Student: The target is head decoration protein: MTKDIPYNKPSFLHWEGHPTNSRAVLTAGEAFETGELLVFTDKGYEPYKGTELTADATKAPQGVVVAIALEDAAKGGKAACIVRVATVMKDKLTGVAADAFDTGKPLAGFDAHFSRQQIALVTSVEAQRAFK

The starting nanobody, numbered sequentially like the target, is: QVQLVESGGGLVQAGGSLRLSCAASGRGVSRYNKGWFRQAPGKEREFVAVVYYVAGYTDYAHSVKGRFTISRDNAKNTVYLQMNSLKPEDTAVYYCAVSRNANGIETWEYWGQGTQVTVSS

Tutor: Every structure and binding effect here is a computer prediction, not a measurement.

Student: Round 1 makes R31Q in CDR1 and Y57L in CDR2. What happens?

Tutor: The pair is predicted to weaken binding sharply. The binder's R31 forms a salt bridge with target E36 and a hydrogen bond to the A31 backbone, while its Y57 lies against target A97, K105 and P106 and bonds to K105. Glutamine lacks the charge and leucine the hydroxyl. The variant cannot be placed reliably, so either loss could be responsible.

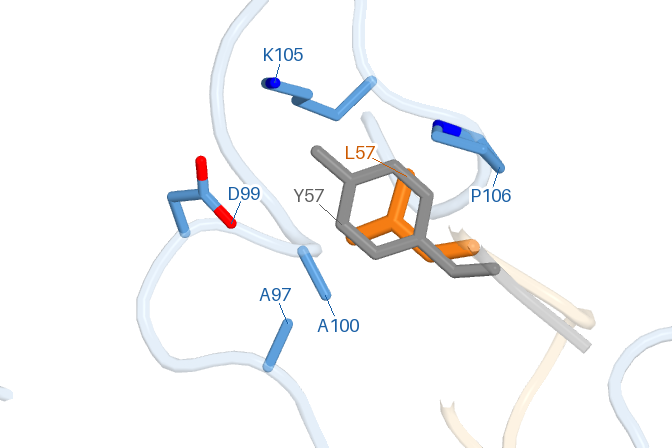
Y57L near target A97, K105 and P106, with the old side chain gray, the new one orange and target residues blue. Each close-up shows one of several predicted models, with close polar atoms joined by dashes; the description keeps to bonds found in a majority of the models.

Student: Round 2 combines Y57L with N103K in CDR3?

Tutor: It scores far below the starting design. N103 hydrogen-bonds to the backbone of target D91, and lysine may be too long to take over. With Y57 also changed and no dependable binding mode, the cause stays open.

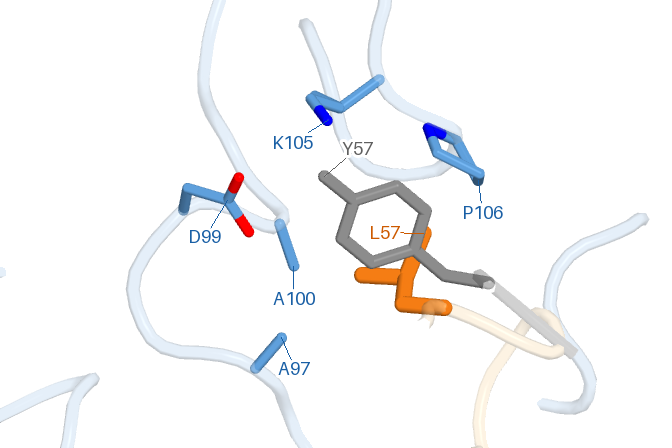
Y57L beside target A97, K105 and P106.

Student: What about round 3, G28N in CDR1 with Y57W?

Tutor: Predicted binding falls steeply. G28 only grazes target E33. Asparagine restricts the loop more than glycine, and tryptophan puts a larger ring against target P106, but the new arrangement is too uncertain to blame either.

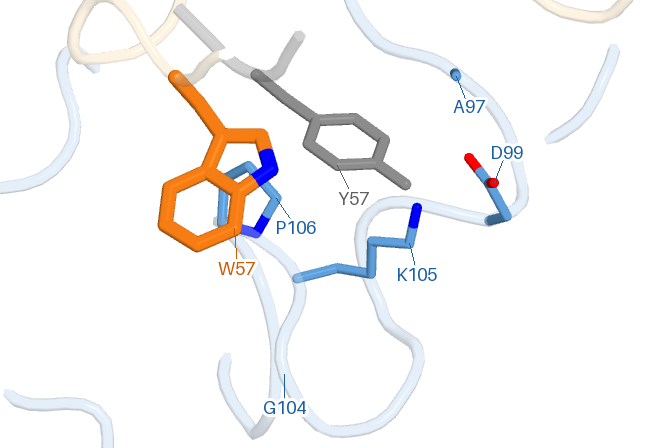
Y57W near target A97, K105 and P106.

Student: Round 4 tries A55G in CDR2 and N103S.

Tutor: Together they are predicted to strengthen binding greatly, making this the best design so far. Position 55 gives up its backbone bond to target K49, while S103 bonds backbone to backbone with target D91. Elsewhere, the binder's R31 gains contact with target T94, Y53 gains a backbone bond with G95, and R100 bonds to the T34 backbone. Smaller residues may let the loops settle closer, though neither substitution is tested alone.

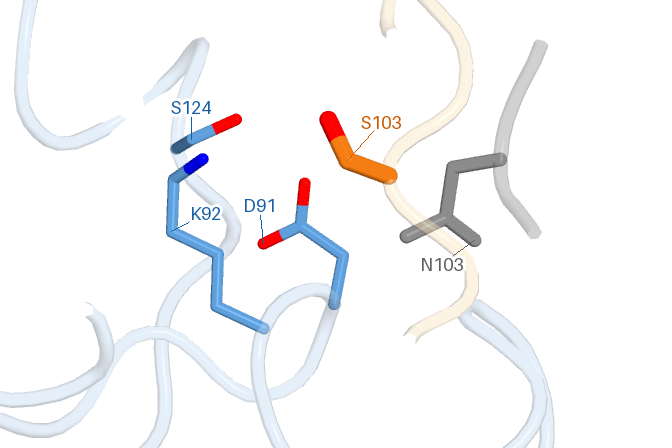
N103S near target D91 and K92, with the old binder laid onto the new pose.

Student: Keeping both, round 5 adds Y57F and, in CDR3, R100Q.

Tutor: That scores far below the best design so far. R100 makes a salt bridge to target E33 and hydrogen bonds to T34, T94 and G95. Glutamine is shorter and neutral, and phenylalanine drops the hydroxyl of Y57. No trustworthy complex emerges, but R100 has more to lose.

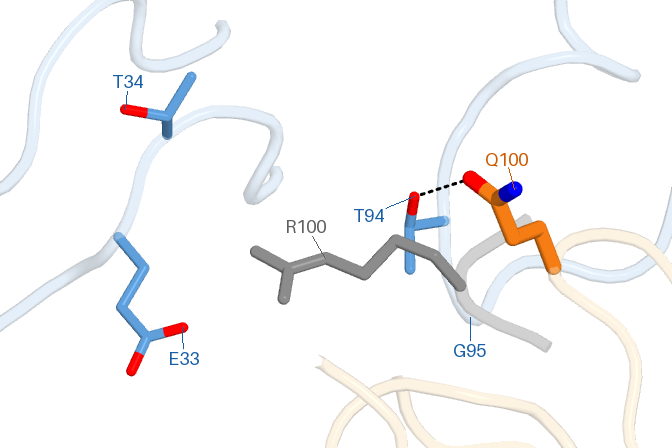
R100Q among target E33, T34, T94 and G95.

Student: And round 6, R31N with Y52L in CDR2?

Tutor: A large weakening of binding is predicted, with no reliable placement. R31 now reaches target E33, E36 and T94, an acidic, polar patch that suits a long positive side chain. Y52 covers the nonpolar V96 and A97 of the target. Both replacements are smaller and may fall short.

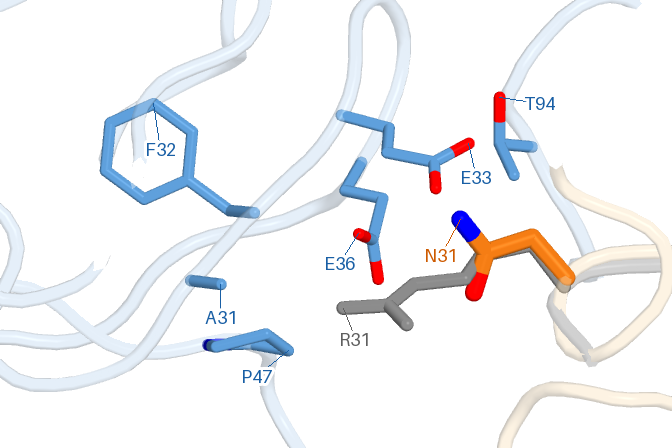
R31N near target A31, E33, E36 and T94, with the variant laid onto the earlier design's pose.

Student: Round 7 is Y53K in CDR2 plus A102L in CDR3.

Tutor: This too scores far lower. Y53 hydrogen-bonds to target E36 and rests against G95, while A102 bonds to the D91 backbone and touches A97. Lysine could pair with E36 in principle, but it sacrifices the ring, and leucine may crowd a close backbone contact. The uncertain structure confirms neither idea.

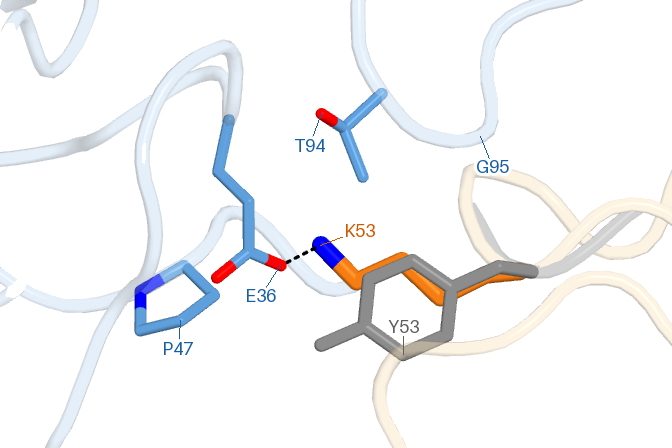
Y53K beside target E36 and G95.

Student: How does round 8 fare, with R31N and Y57S?

Tutor: Binding is predicted to weaken greatly, and the binder finds no convincing position. Asparagine cannot keep the salt bridge to target E36, and serine removes the ring lying on target P106. Both partners of R31N so far could also do harm.

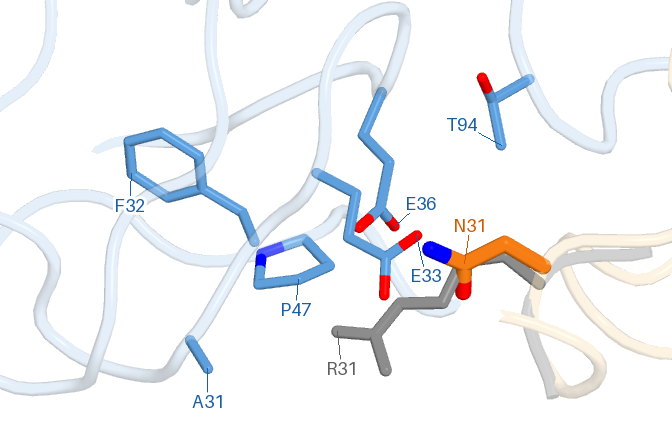
R31N near target E33 and E36, with the variant laid onto the earlier design's pose.

Student: Round 9 brings R31H and G55D.

Tutor: It lands far below the best design so far, again without a dependable structure. Histidine is shorter than arginine and mostly neutral, so probably a poor partner for target E36. G55 has no lasting target contact here, but aspartate could limit how its loop bends.

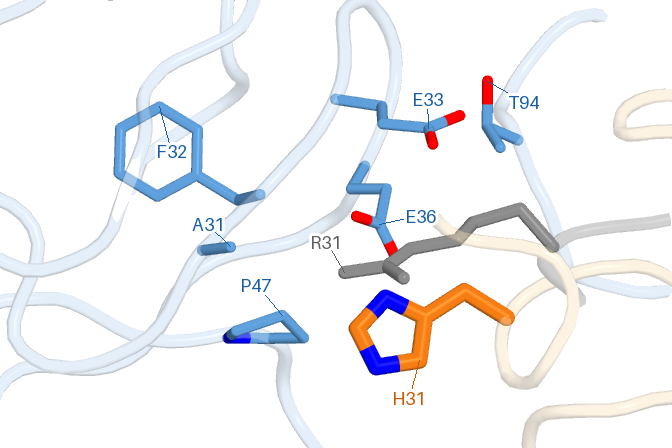
R31H near target A31, E33 and E36.

Student: What comes of round 10, G28H with N101T in CDR3?

Tutor: These are predicted to strengthen binding, and both join the best design so far. Where glycine hardly reached target E33, H28 leans on it and forms a hydrogen bond. T101 touches target K92, just as asparagine did. The new contact makes H28 the likelier contributor, although the two are not separated.

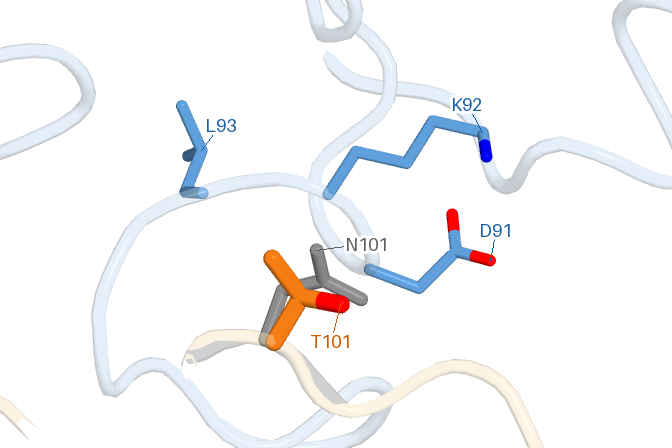
N101T near target D91, K92 and L93.

Student: From there, round 11 makes R100M and S103M.

Tutor: The result scores far lower. M100 keeps contact with target T94 and the backbone bond to G95, but loses the E33 salt bridge and the bonds to T34 and T94. M103 touches target D91 and K92 without serine's hydrogen bonds. Nonpolar contact seems a poor substitute at these polar sites.

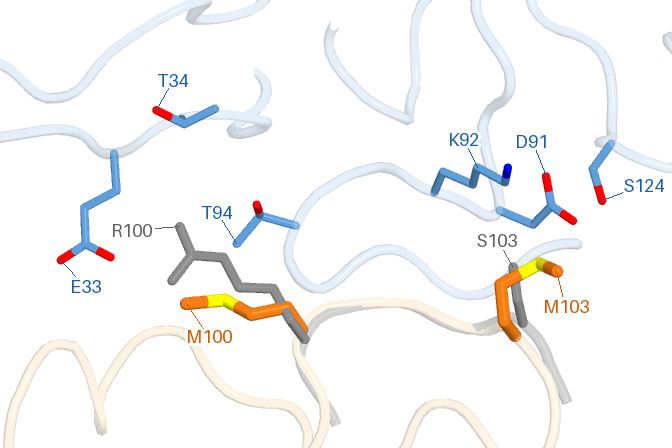
R100M and S103M near target E33, T34, D91, K92 and T94.

Student: Round 12 pairs Y57M with R100Y.

Tutor: The pair is predicted to weaken binding, though less drastically. Y57 by now just lies on target A97 and P106, and methionine extends that to D99, A100 and K105. Y100 hydrogen-bonds to target E33, but the salt bridge and the bonds to T34 and T94 are gone. Keeping a polar link to E33 may soften the loss.

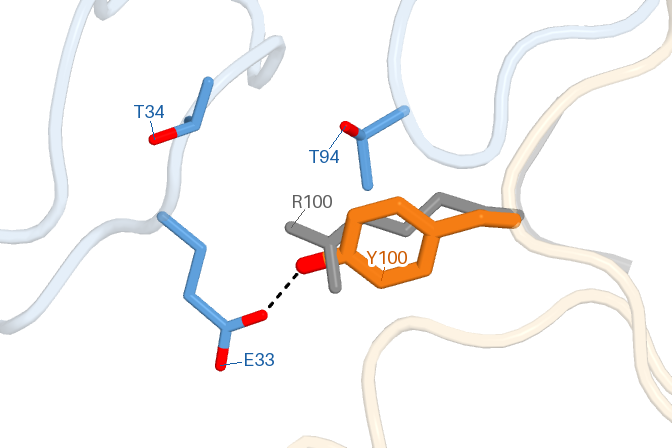
R100Y beside target E33, T34 and T94.

Student: And R100Q with S103R in round 13?

Tutor: Predicted binding drops sharply, leaving no credible complex. Glutamine removes the charge facing target E33. Arginine at 103 might attract target D91, but serine binds that residue's backbone, where a long side chain may not fit.

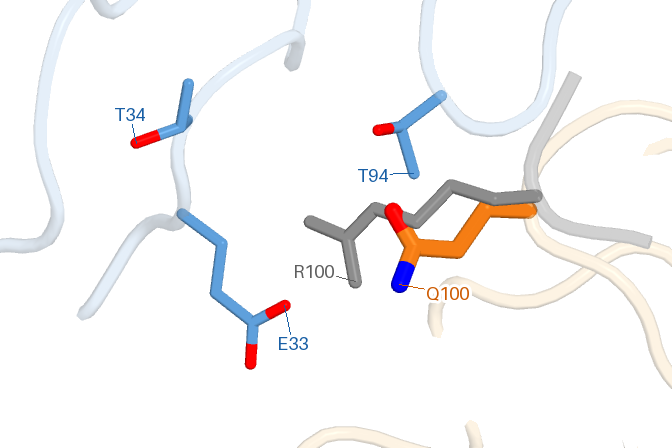
R100Q near target E33, T34 and T94.

Student: Round 14 tries H28N and, in CDR2, V54F.

Tutor: It scores far below the best design so far. V54 nestles against target G95, V96 and L107 and bonds to the G95 backbone, so phenylalanine may overfill the space. Asparagine also removes the histidine ring from target E33. The placement is too doubtful to tell which matters.

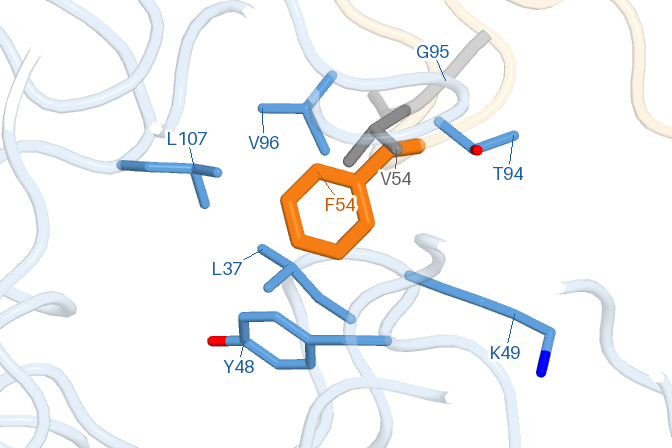
V54F among target G95, V96 and L107.

Student: What does round 15 give, with H28L and R100K?

Tutor: A large predicted weakening of binding. L28 touches target E33 but cannot hydrogen-bond to it. K100 keeps the bonds to the T34 and G95 backbones, yet loses the E33 salt bridge and the T94 bond. The binder's R31 also shifts from target E33 and T94 toward E30 and P47. Positive charge alone may not replace arginine's broad bonding tip, though H28L could share the blame.

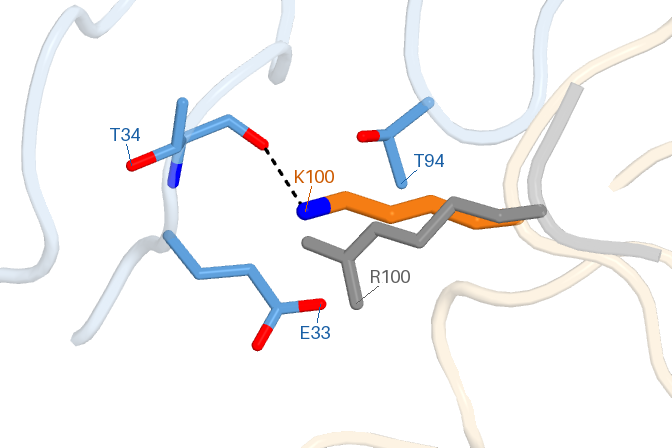
R100K near target E33, T34 and T94.

Student: Round 16 is Y53A with R100I.

Tutor: This variant scores far lower as well. Y53 hydrogen-bonds to target E36 and K49, whereas alanine engages only G95. I100 retains T94 contact and the G95 backbone bond but none of arginine's side-chain bonds, and the binder's R31 leaves target T94. Stripping away these polar links plausibly explains the drop.

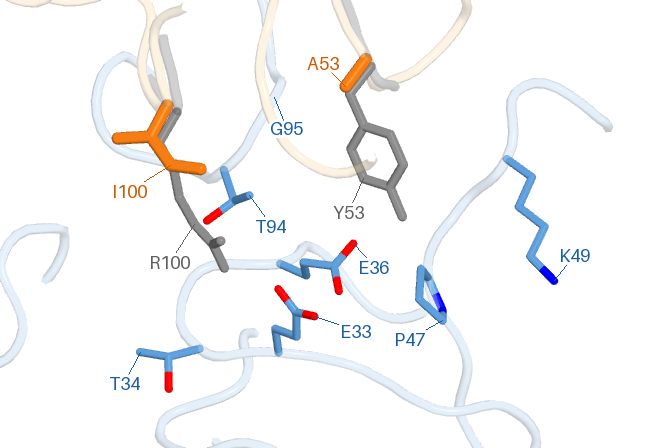
R100I and Y53A near target E33, T34, E36, K49, T94 and G95.

Student: How about round 17, Y53W and Y57T?

Tutor: They are predicted to weaken binding. W53 lies against target E36, T94 and G95 but lacks tyrosine's bonds to E36 and K49, and T57 only brushes target A97 and P106. The binder's R31 also loses target T94, and Y52 loses V96. Extra ring area apparently does not make up for these losses.

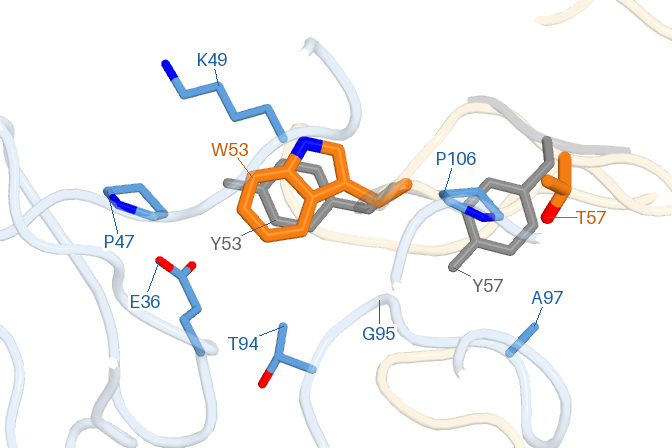
Y53W and Y57T near target E36, K49, G95, A97 and P106.

Student: Round 18 makes Y57S and, in CDR3, T107S.

Tutor: It scores about level with the best design so far, which stays unchanged. S57 keeps target P106 but loses A97, and the binder's Y52 loses target V96. Position 107 has no steady contact either way. So the ring at 57 appears dispensable in this design, which suggests that earlier losses may owe more to the accompanying substitutions.

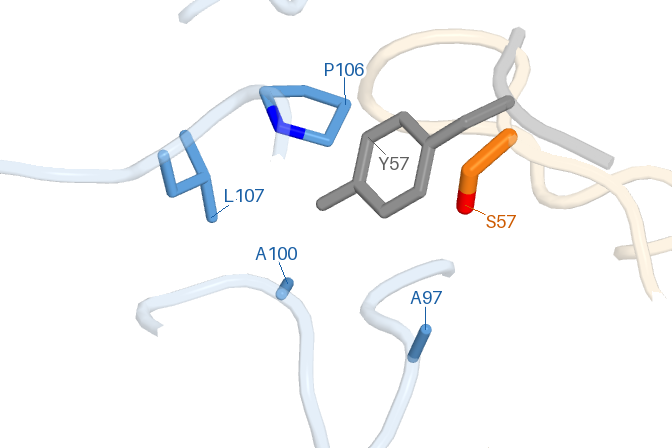
Y57S near target A97 and P106.

Student: Which design is best overall?

Tutor: The round 10 design, carrying G28H, A55G, N101T and N103S. It scores far above the start, with moderate confidence in its predicted interface, where G55 does bond to the target's K49 backbone. Its sequence is: QVQLVESGGGLVQAGGSLRLSCAASGRHVSRYNKGWFRQAPGKEREFVAVVYYVGGYTDYAHSVKGRFTISRDNAKNTVYLQMNSLKPEDTAVYYCAVSRTASGIETWEYWGQGTQVTVSS

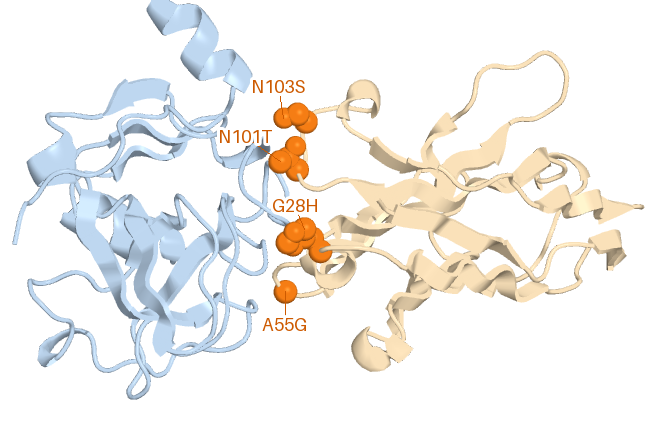
The whole final complex, with the target pale blue, the binder pale orange and side chains that differ from the start as orange spheres.

Student: What does this target want from a binder?

Tutor: The predictions favor arginines at binder positions 31 and 100, facing the target's acidic E33 and E36 and neighboring T94. Histidine at 28 and tyrosine at 53 add hydrogen bonds to that patch. Y52 and a compact V54 cover the nonpolar surface around target V96, with V54 also bonding to the G95 backbone. Small residues are favored at 55, 102 and 103, where the backbones meet at target K49 and D91, while 57 and 107 look more forgiving.

The predictions argue against replacing either arginine, removing the hydroxyl at 53, or adding bulk at 54, 102 or 103. Because the substitutions all come in pairs, each single-position preference remains an inference.